The binder covers a patch of β-strands and neighboring loops on a carboxypeptidase regulatory-like domain-containing protein from Cytophagales. This surface mixes aromatic and small nonpolar side chains with polar and charged ones.

Target sequence: MNTNPSVITGSVCTADKQPVAEARVYFVAGPVALPDITTLTDSAGKFSLSAPVDGTYQIGCTVDGFEPATASVAITKGENAQLEISLKR

Starting nanobody: QVQLQESGGGLVEAGGSLRLSCLGSGLISRFDFVGWFRQAPGKEREFVASIVVRGGSANYADSVKGRFTISRDNAKNTVYLQMSSLKPEDTAVYYCAGIDKFEPRVWGQGTQVTVSS

A model of the two together, with the target as the first chain:
């Protein structure tokens, strides 16, 4: 029934706006049980995740050399969403 | 594998407070995050709060912001959820979870919180 999953896109960077490649991005929490889905940021620090239903998702980001981080994003009316994650060393 | 055990649930009047504890059988610093989740009868399990174990940064569901506080005590190997201004809609089984980038998340068995009006 989820013929139109929403896409969560975003970027991972340092506090001084340098992109972070190869960061692991994954769901920490969501409105339904989610499979163990992990994606990696590209050389520009970009990622995408599929959100199967509307609701609030907690996104985790982990990469060597940085503290793990989370960010919250809401999906409403089946629309796509974007977020930026800033990492600290 | 670290196992998690919740405690501190019970019956409390609306407006009251409880503190839940999540104790690890081994070091919880092996997790990236510890989270609290809850499940009311007939509903899906929902996110309540999480803490970055090493850095201490916390996130909360909108429904609990300003009323609940997540914290960690390294010496006691425990994550806490301080709940204040409790409402009947907070009634649920509360679970803690250890979340790691490489391994399946670890769930405790849950502790019942019942808020009477």
């Amino acid at each position: 029934m989820n013929t139109n999953p929403s896409v969560i896109t975003g970027s991972v960077c340092t506090a001084d706006k340098q992109p972070v490649a190869e960061a692991r991005v994954y769901f920490v929490a969501g409105p339904v049980a989610l499979p163990d889905i992990t994606t990696l940021t590209d050389s520009a620090g970009k990622f995408s995740l599929s959100a199967p239903v509307d609701g609030t998702y907690q996104i985790g980001c982990t990469v060597d050399g940085f503290e793990p981080a989370t960010a919250s994003v809401a999906i409403t009316k089946g629309e796509n969403a974007q977020l930026e994650i800033s990492l600290k060393r | 594998q670290v196992q998690l055990q919740e405690s501190g649930g019970g019956l409390v009047e609306a407006g009251g407070s409880l503190r839940l504890s999540c104790l690890g059988s081994g070091l919880i610093s092996r997790f990236d995050f510890v989270g609290w989740f809850r499940q009311a009868p007939g509903k899906e399990r929902e996110f309540v709060a999480s803490i970055v174990v090493r850095g201490g940064s916390a996130n909360y569901a909108d429904s609990v912001k300003g009323r609940f506080t997540i914290s960690r005590d390294n010496a006691k190997n425990t994550v806490y959820l301080q709940m204040s201004s409790l409402k009947p809609e907070d009634t649920a089984v509360y679970y803690c979870a250890g979340i790691d980038k490489f391994e399946p998340r670890v769930w405790g068995q849950g502790t019942q919180v019942t808020v009477s009006s």

Numbering runs sequentially along each chain and follows no antibody scheme. The structures here are predictions, and every binding outcome is computed from their interfaces, not measured.

At the start, the binder's CDR1 lies over target Tyr26, Val28 and Pro68, CDR2 reaches Pro68 and Thr70, and CDR3 meets the strand carrying Arg24 through Val28. Framework residues Phe37 and Phe47 rest against target Ala29. Each candidate is built on and compared with the template, the best design up to that point.

## Candidate 1: Arg105Asn

Arg105, in the binder's CDR3, hydrogen-bonds to the backbone of target Phe27 and Val28 and leans on Val28. With asparagine there, predicted binding is reduced, and the template stays.

The variant cannot be placed reliably on the target. Asparagine can donate hydrogen bonds, but it is probably too short to reach the backbone that arginine engages.

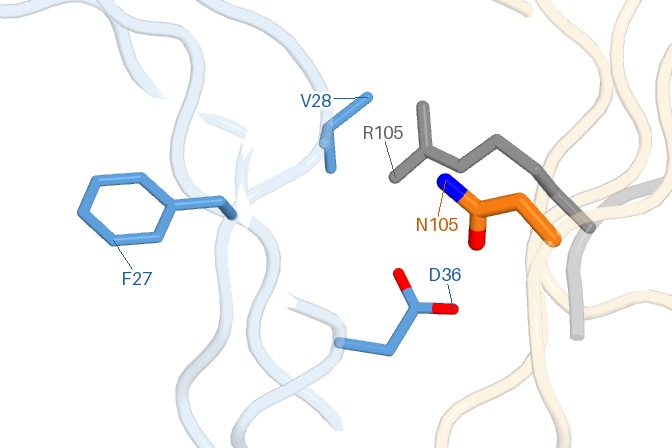
Arg105Asn near target Phe27, Val28 and Asp36, with the old side chain in gray, the new one in orange and target residues in blue. These views use one predicted model apiece and draw its polar contacts as dashes; some don't hold up in repeat predictions, and the text doesn't count them.

## Candidate 2: Phe102Gln

This substitution replaces a CDR3 ring that rests against target Arg24 with a flexible amide. Predicted binding is essentially unchanged, and Phe102 is retained.

The modelled pose is uncertain, so glutamine's contacts cannot be read. The result tentatively suggests that the ring contributes little.

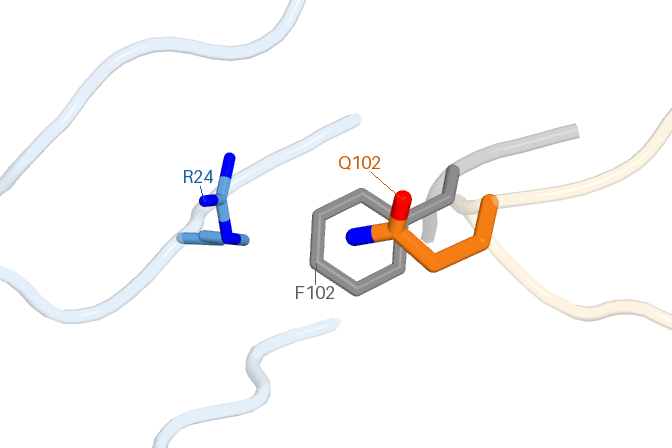
Phe102Gln beside target Arg24.

## Candidate 3: Gly55Ser + Phe102Tyr

The binder's Gly55, in CDR2, only grazes target Glu67, while its Phe102 lies against target Arg24. Adding a hydroxyl-bearing side chain at one and a ring hydroxyl at the other leaves predicted binding about level, and neither is adopted.

Ser55 is as marginal a contact as glycine, and Tyr102 keeps the contact with Arg24. The pair appears to add nothing, though separate effects could be masked.

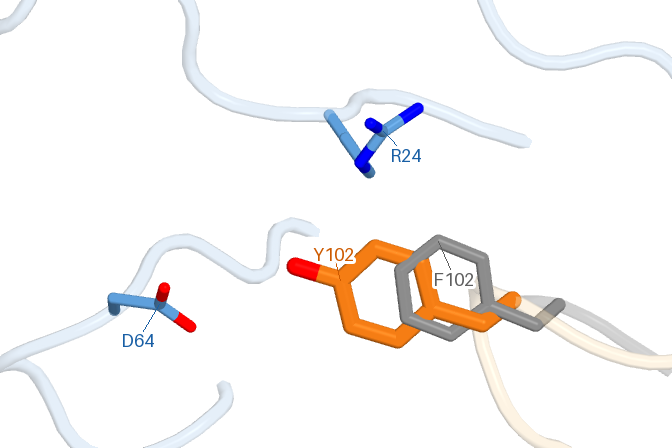
Phe102Tyr with target Arg24 and Asp64.

## Candidate 4: Lys101Trp

Lys101, in CDR3, stretches across target Arg24, Tyr26 and Thr62. Tryptophan in its place gives a large predicted gain and enters the template.

Trp101 covers the same residues, and its backbone now hydrogen-bonds to target Thr38. The binder's Asp32 gains contact and a hydrogen bond with Thr62, while its Phe102 leaves Arg24. A broad indole probably suits the flat faces of arginine and tyrosine better than a flexible chain does, and it avoids placing a positive charge beside Arg24.

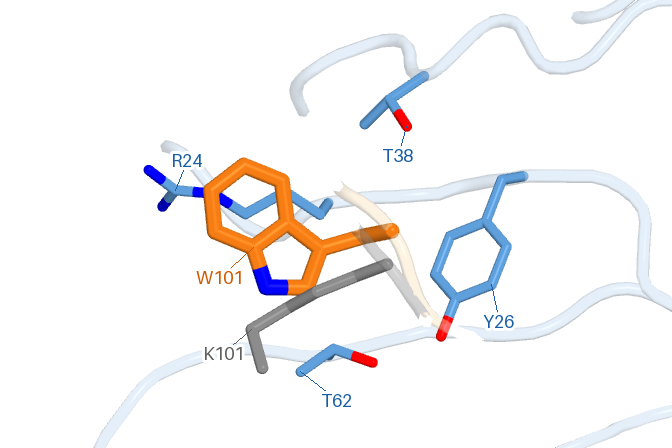
Lys101Trp among target Arg24, Tyr26, Thr38 and Thr62.

## Candidate 5: Val52Ile + Glu103Ser

Val52, in CDR2, touches target Pro68, and Glu103, in CDR3, has no consistent partner on the target. Together the substitutions are predicted to stabilize the complex, and both are carried forward.

Ile52 stays on Pro68, and Ser103 just brushes target Asp36. Elsewhere in the binder, Ser50 forms a hydrogen bond to target Gln58, Asn59 takes over from Phe47 against that glutamine, and Ile99 meets target Tyr26. A larger nonpolar side chain may fit better, or removing a negative charge near Asp36 may help; the two effects cannot be separated.

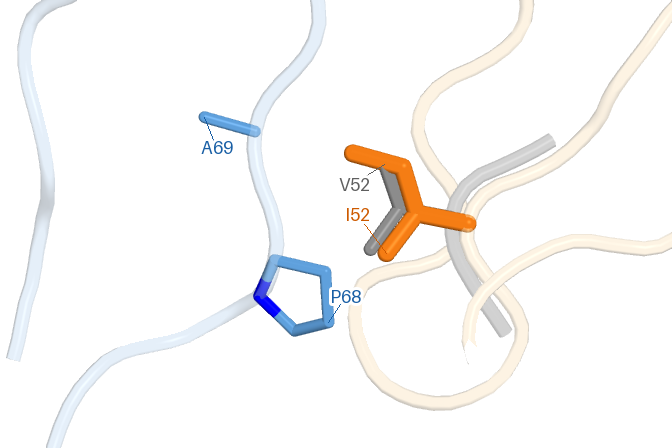
Val52Ile beside target Pro68 and Ala69.

## Candidate 6: Asn59Gly

Glycine removes the CDR2 side chain that lies against target Gln58. The result is a large predicted loss, so the template keeps Asn59.

Gly59 has no lasting contact with the target. The binder's Phe47 returns to Gln58, but its Ser50 loses the hydrogen bond there and its Ile99 leaves target Tyr26. Asparagine seems to support a wider arrangement of contacts, and glycine may also loosen the local backbone.

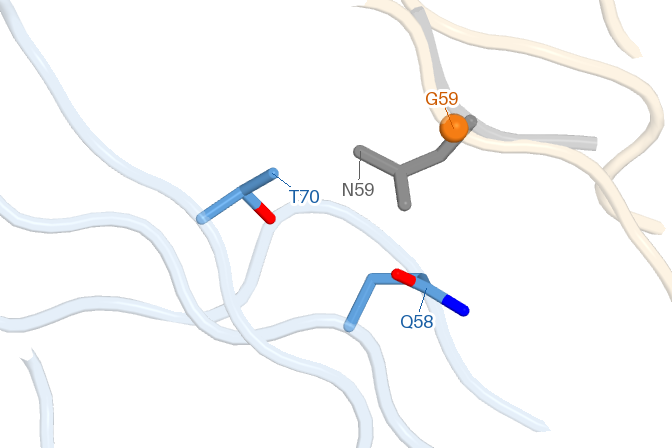
Asn59Gly near target Gln58 and Thr70.

## Candidate 7: Asp100Tyr + Trp101Glu

In CDR3, Asp100 makes glancing contact with target Tyr26, while Trp101 covers Arg24, Tyr26 and Thr62 and bonds through its backbone to Thr38. The pair is predicted to destabilize the complex severely and is dropped.

Tyr100 finds no stable partner. Glu101 still touches Arg24 and Tyr26 and hydrogen-bonds to Thr62, but the Thr38 bond is gone. The binder's Asp32 loses its bond to Thr62, and Phe33 and Phe37 leave target Pro68 and Ala29, respectively. New contacts from binder Ile52 and Phe102 do not compensate. Losing the indole is a plausible cause, although Tyr100 may share responsibility.

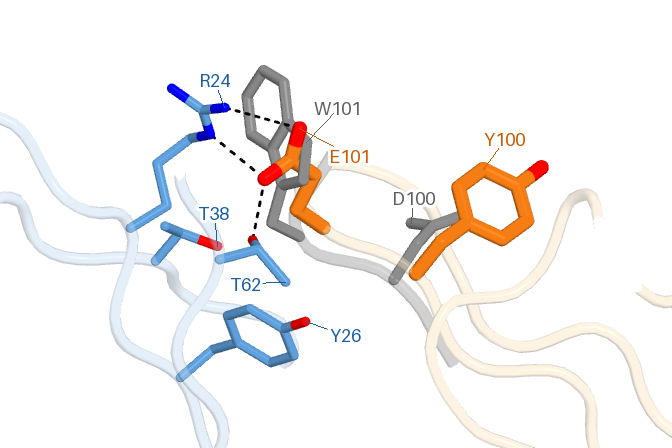
Asp100Tyr + Trp101Glu with target Arg24, Tyr26, Thr38 and Thr62.

## Candidate 8: Gly55Tyr

Here a large aromatic side chain goes onto CDR2, where Gly55 skims target Glu67. There is no clear change in predicted binding, and the template stands.

Tyr55 lies against target Glu67 and Pro68, while the binder's Asp32 leaves Pro68. At target Gln58, binder Asn59 supplies a hydrogen bond in place of Ser50, and Phe47 regains contact. The added surface appears to trade contacts without a net benefit.

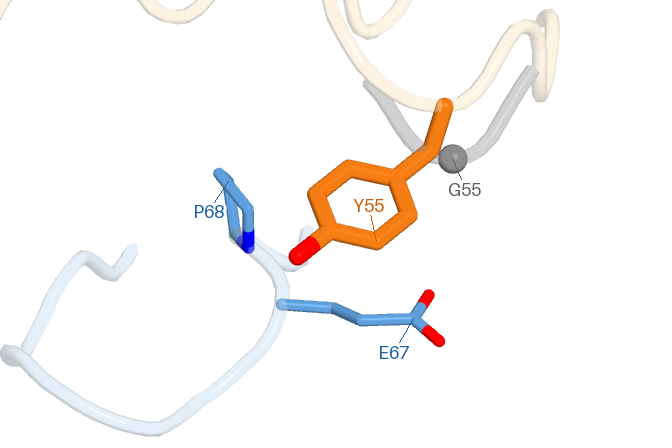
Gly55Tyr beside target Glu67 and Pro68.

## Candidate 9: Pro104Ala

Pro104, in CDR3, has only a faint contact with target Asp36. Alanine brings a predicted loss and is not kept.

Ala104 touches Asp36 just as lightly, and the only addition is binder Phe47 against target Gln58, so the contacts do not explain the result. Proline may restrain the loop in a shape that positions the neighboring Arg105.

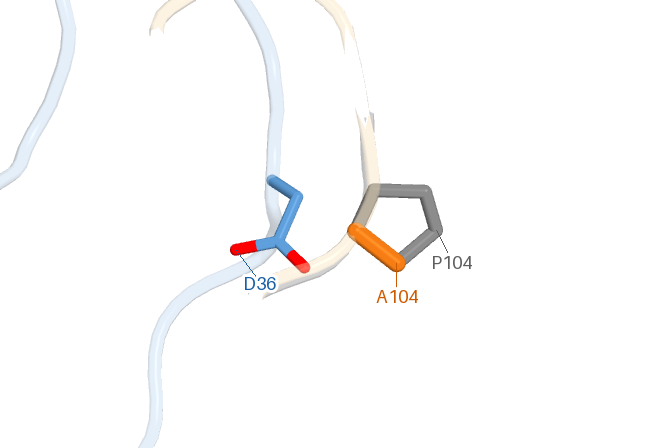
Pro104Ala near target Asp36.

## Candidate 10: Arg105Pro

In this template, the binder's Arg105 hydrogen-bonds to the backbone of target Phe27 and Val28, and it holds target Asp36 through both a salt bridge and a backbone hydrogen bond. Proline sharply reduces predicted binding, so arginine stays.

No dependable pose emerges. Proline has no charge, little reach and no backbone NH, so it probably cannot maintain this polar network.

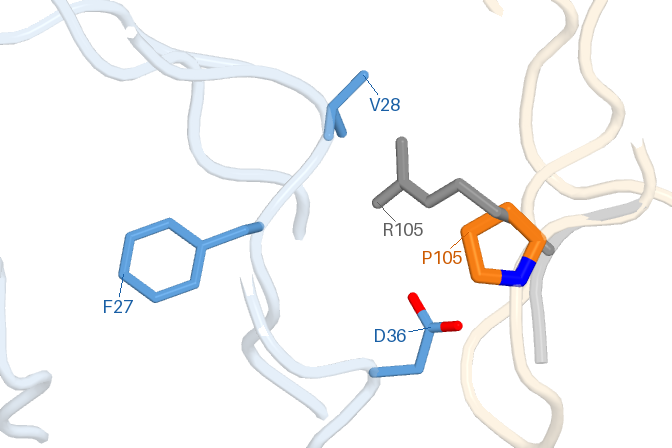
Arg105Pro laid onto the template's pose, with target Phe27, Val28 and Asp36.

## Candidate 11: Pro104Arg + Arg105Gly

These substitutions move the CDR3 arginine one position earlier, replacing the proline that brushes target Asp36 and vacating the site that bonds to Phe27, Val28 and Asp36. The predicted loss is large, and the template is unaltered.

The model gives no trustworthy placement. A neighboring arginine apparently cannot stand in for Arg105, though changing either position alone is also unfavorable, so both may contribute.

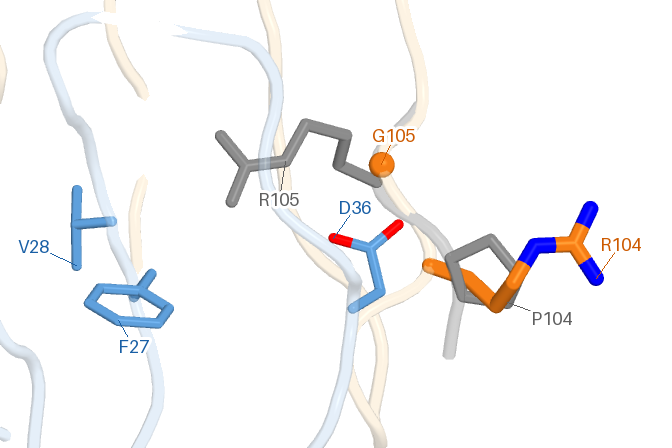
Pro104Arg + Arg105Gly laid onto the template's pose, with target Phe27, Val28 and Asp36.

## Candidate 12: Phe33Arg + Gly55His

Phe33, in CDR1, sits on a patch formed by target Tyr26, Val28, Gly60, Pro68 and Thr70, whereas Gly55, in CDR2, is peripheral, near target Glu67. Predicted binding falls steeply with this pair, and neither substitution is kept.

The pose is too uncertain to show new contacts. A charge on this largely nonpolar patch is the likelier problem, since position 55 accommodates tyrosine, but histidine is not tested alone.

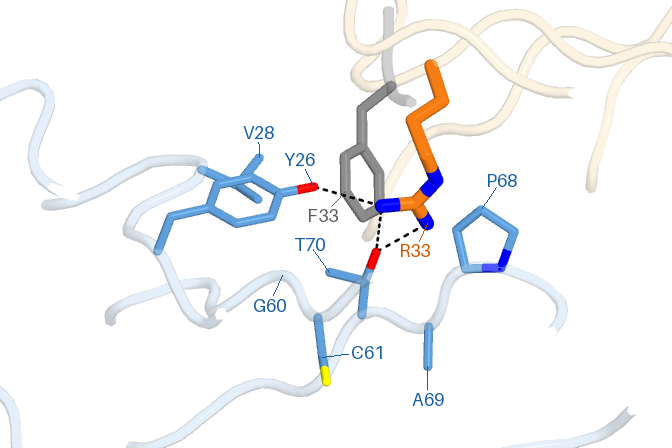
Phe33Arg with target Tyr26, Val28, Gly60, Cys61, Pro68, Ala69 and Thr70.

## Candidate 13: Phe33Tyr

This substitution adds only a hydroxyl to the CDR1 ring that contacts target Tyr26, Val28, Gly60, Pro68 and Thr70. It is predicted to destabilize the complex strongly, and phenylalanine remains.

The complex cannot be modelled with confidence. The site may be too snug for the extra atom, or it may bury the hydroxyl without a hydrogen-bond partner.

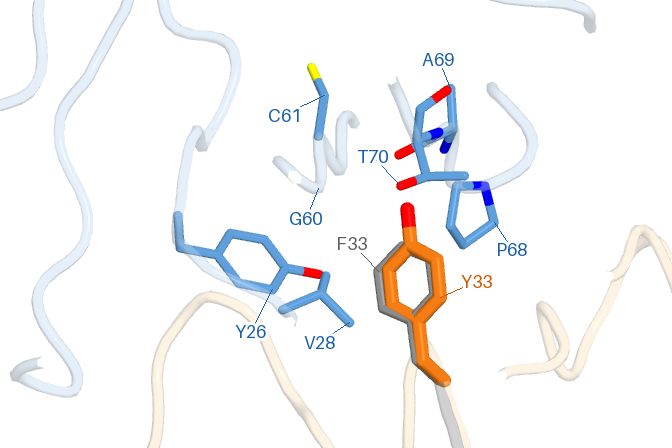
Phe33Tyr laid onto the template's pose, with target Tyr26, Val28, Gly60, Cys61, Pro68, Ala69 and Thr70.

## Candidate 14: Ser50Ala

Alanine removes the CDR2 hydroxyl that hydrogen-bonds to target Gln58. A large predicted loss follows, and Ser50 stays in the template.

Ala50 makes no persistent contact. Binder Asn59 leaves Gln58 as Phe47 moves against it, and binder Ile99 leaves target Tyr26. As with Asn59Gly, Gln58 ends up without a hydrogen bond from the binder. Gly55Tyr, which is tolerated, merely switches that bond to Asn59, suggesting that Gln58 needs a polar partner.

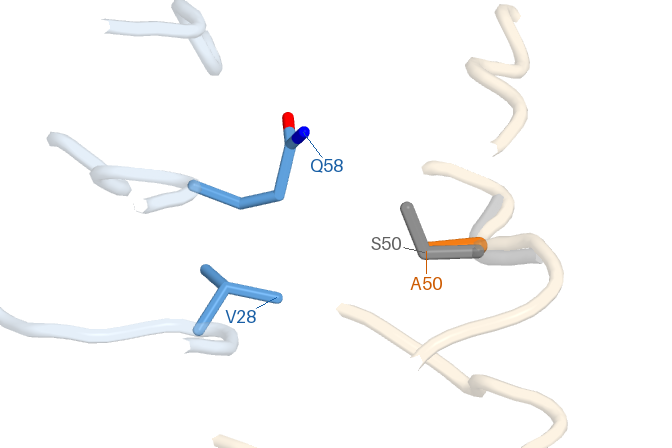
Ser50Ala near target Val28 and Gln58.

## Candidate 15: Gly55Ser

Serine is now tried alone at the CDR2 glycine that grazes target Glu67. Predicted binding is improved, and this candidate becomes the template.

Ser55 itself still makes only a slight contact. Other binder residues adjust: Ile52 reaches target Ala69, Asn59 hydrogen-bonds to Thr70, and Ile99 meets Val28. Meanwhile, binder Asp32 loses its Thr62 bond and Pro68 contact, and Trp101 leaves Thr62. Serine may act indirectly by restricting the loop's shape. The level result in candidate 3 could reflect the earlier template or the accompanying Phe102Tyr.

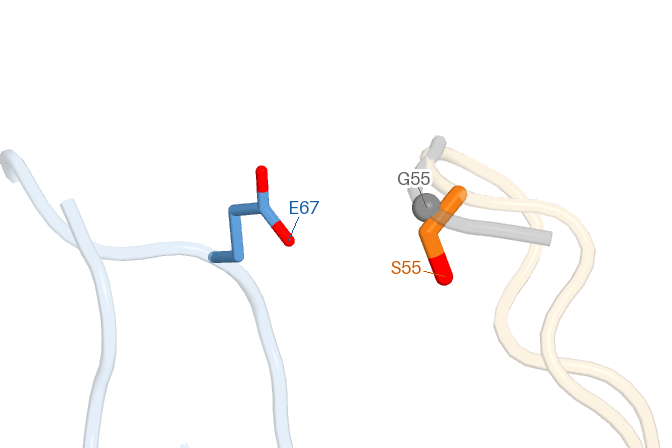
Gly55Ser beside target Glu67.

## Candidate 16: Phe33Ser

The binder's Phe33 now spans target Tyr26, Val28, Gly60, Pro68, Ala69 and Thr70. Replacing it with a small polar residue greatly reduces predicted binding, and the template is retained.

The prediction settles on no credible pose. Serine probably leaves the patch unfilled. Together with the tyrosine and arginine variants, this suggests that both size and nonpolar character matter here.

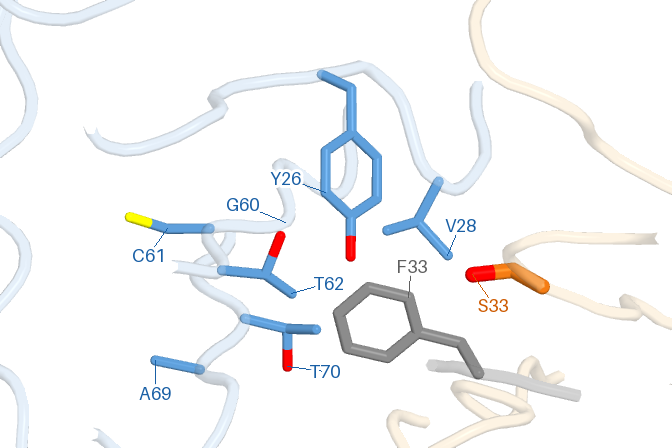
Phe33Ser with target Tyr26, Val28, Gly60, Cys61, Thr62, Ala69 and Thr70.

## The final design

Candidate 15 is the best overall, carrying Val52Ile + Gly55Ser + Lys101Trp + Glu103Ser. It shows a large predicted gain over the starting nanobody, and its interface is modelled with confidence.

Final sequence: QVQLQESGGGLVEAGGSLRLSCLGSGLISRFDFVGWFRQAPGKEREFVASIIVRSGSANYADSVKGRFTISRDNAKNTVYLQMSSLKPEDTAVYYCAGIDWFSPRVWGQGTQVTVSS

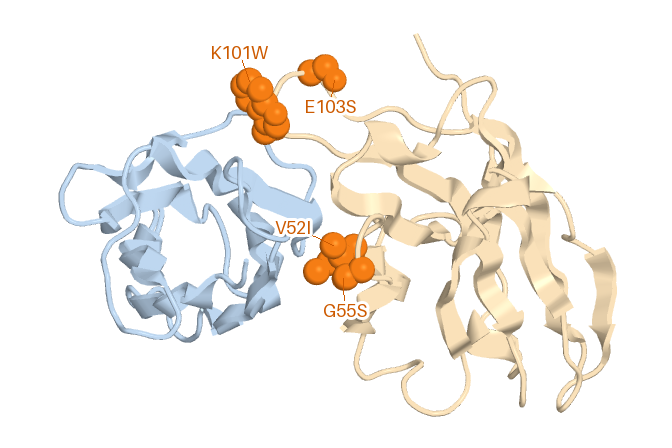
The final complex, with the target in pale blue, the binder in pale orange and the side chains that differ from the start as orange spheres.

## What this target wants from a binder

The predictions favor phenylalanine at binder position 33, over the patch around target Tyr26, Val28 and Gly60, and tryptophan at 101, against target Arg24 and Tyr26. They favor arginine at 105, reaching the backbone of target Phe27 and Val28 and pairing with Asp36, with proline just before it.

In CDR2, they favor the polar side chains of Ser50 and Asn59 at target Gln58 and Thr70. Serine at binder position 55 is preferred in the final context, while Ile52 and Ser103 are supported only as a pair. The binder's Asp32, Phe37, Phe47 and Ile99 complete the modelled interface but are untested, and position 102 appears permissive.

The predictions argue against adding polarity at binder position 33, shortening or relocating Arg105, replacing Pro104, stripping the polar groups from 50 or 59, and combining glutamate at 101 with tyrosine at 100. Extra bulk at the rim, as with tyrosine at 55, adds contact without a predicted gain.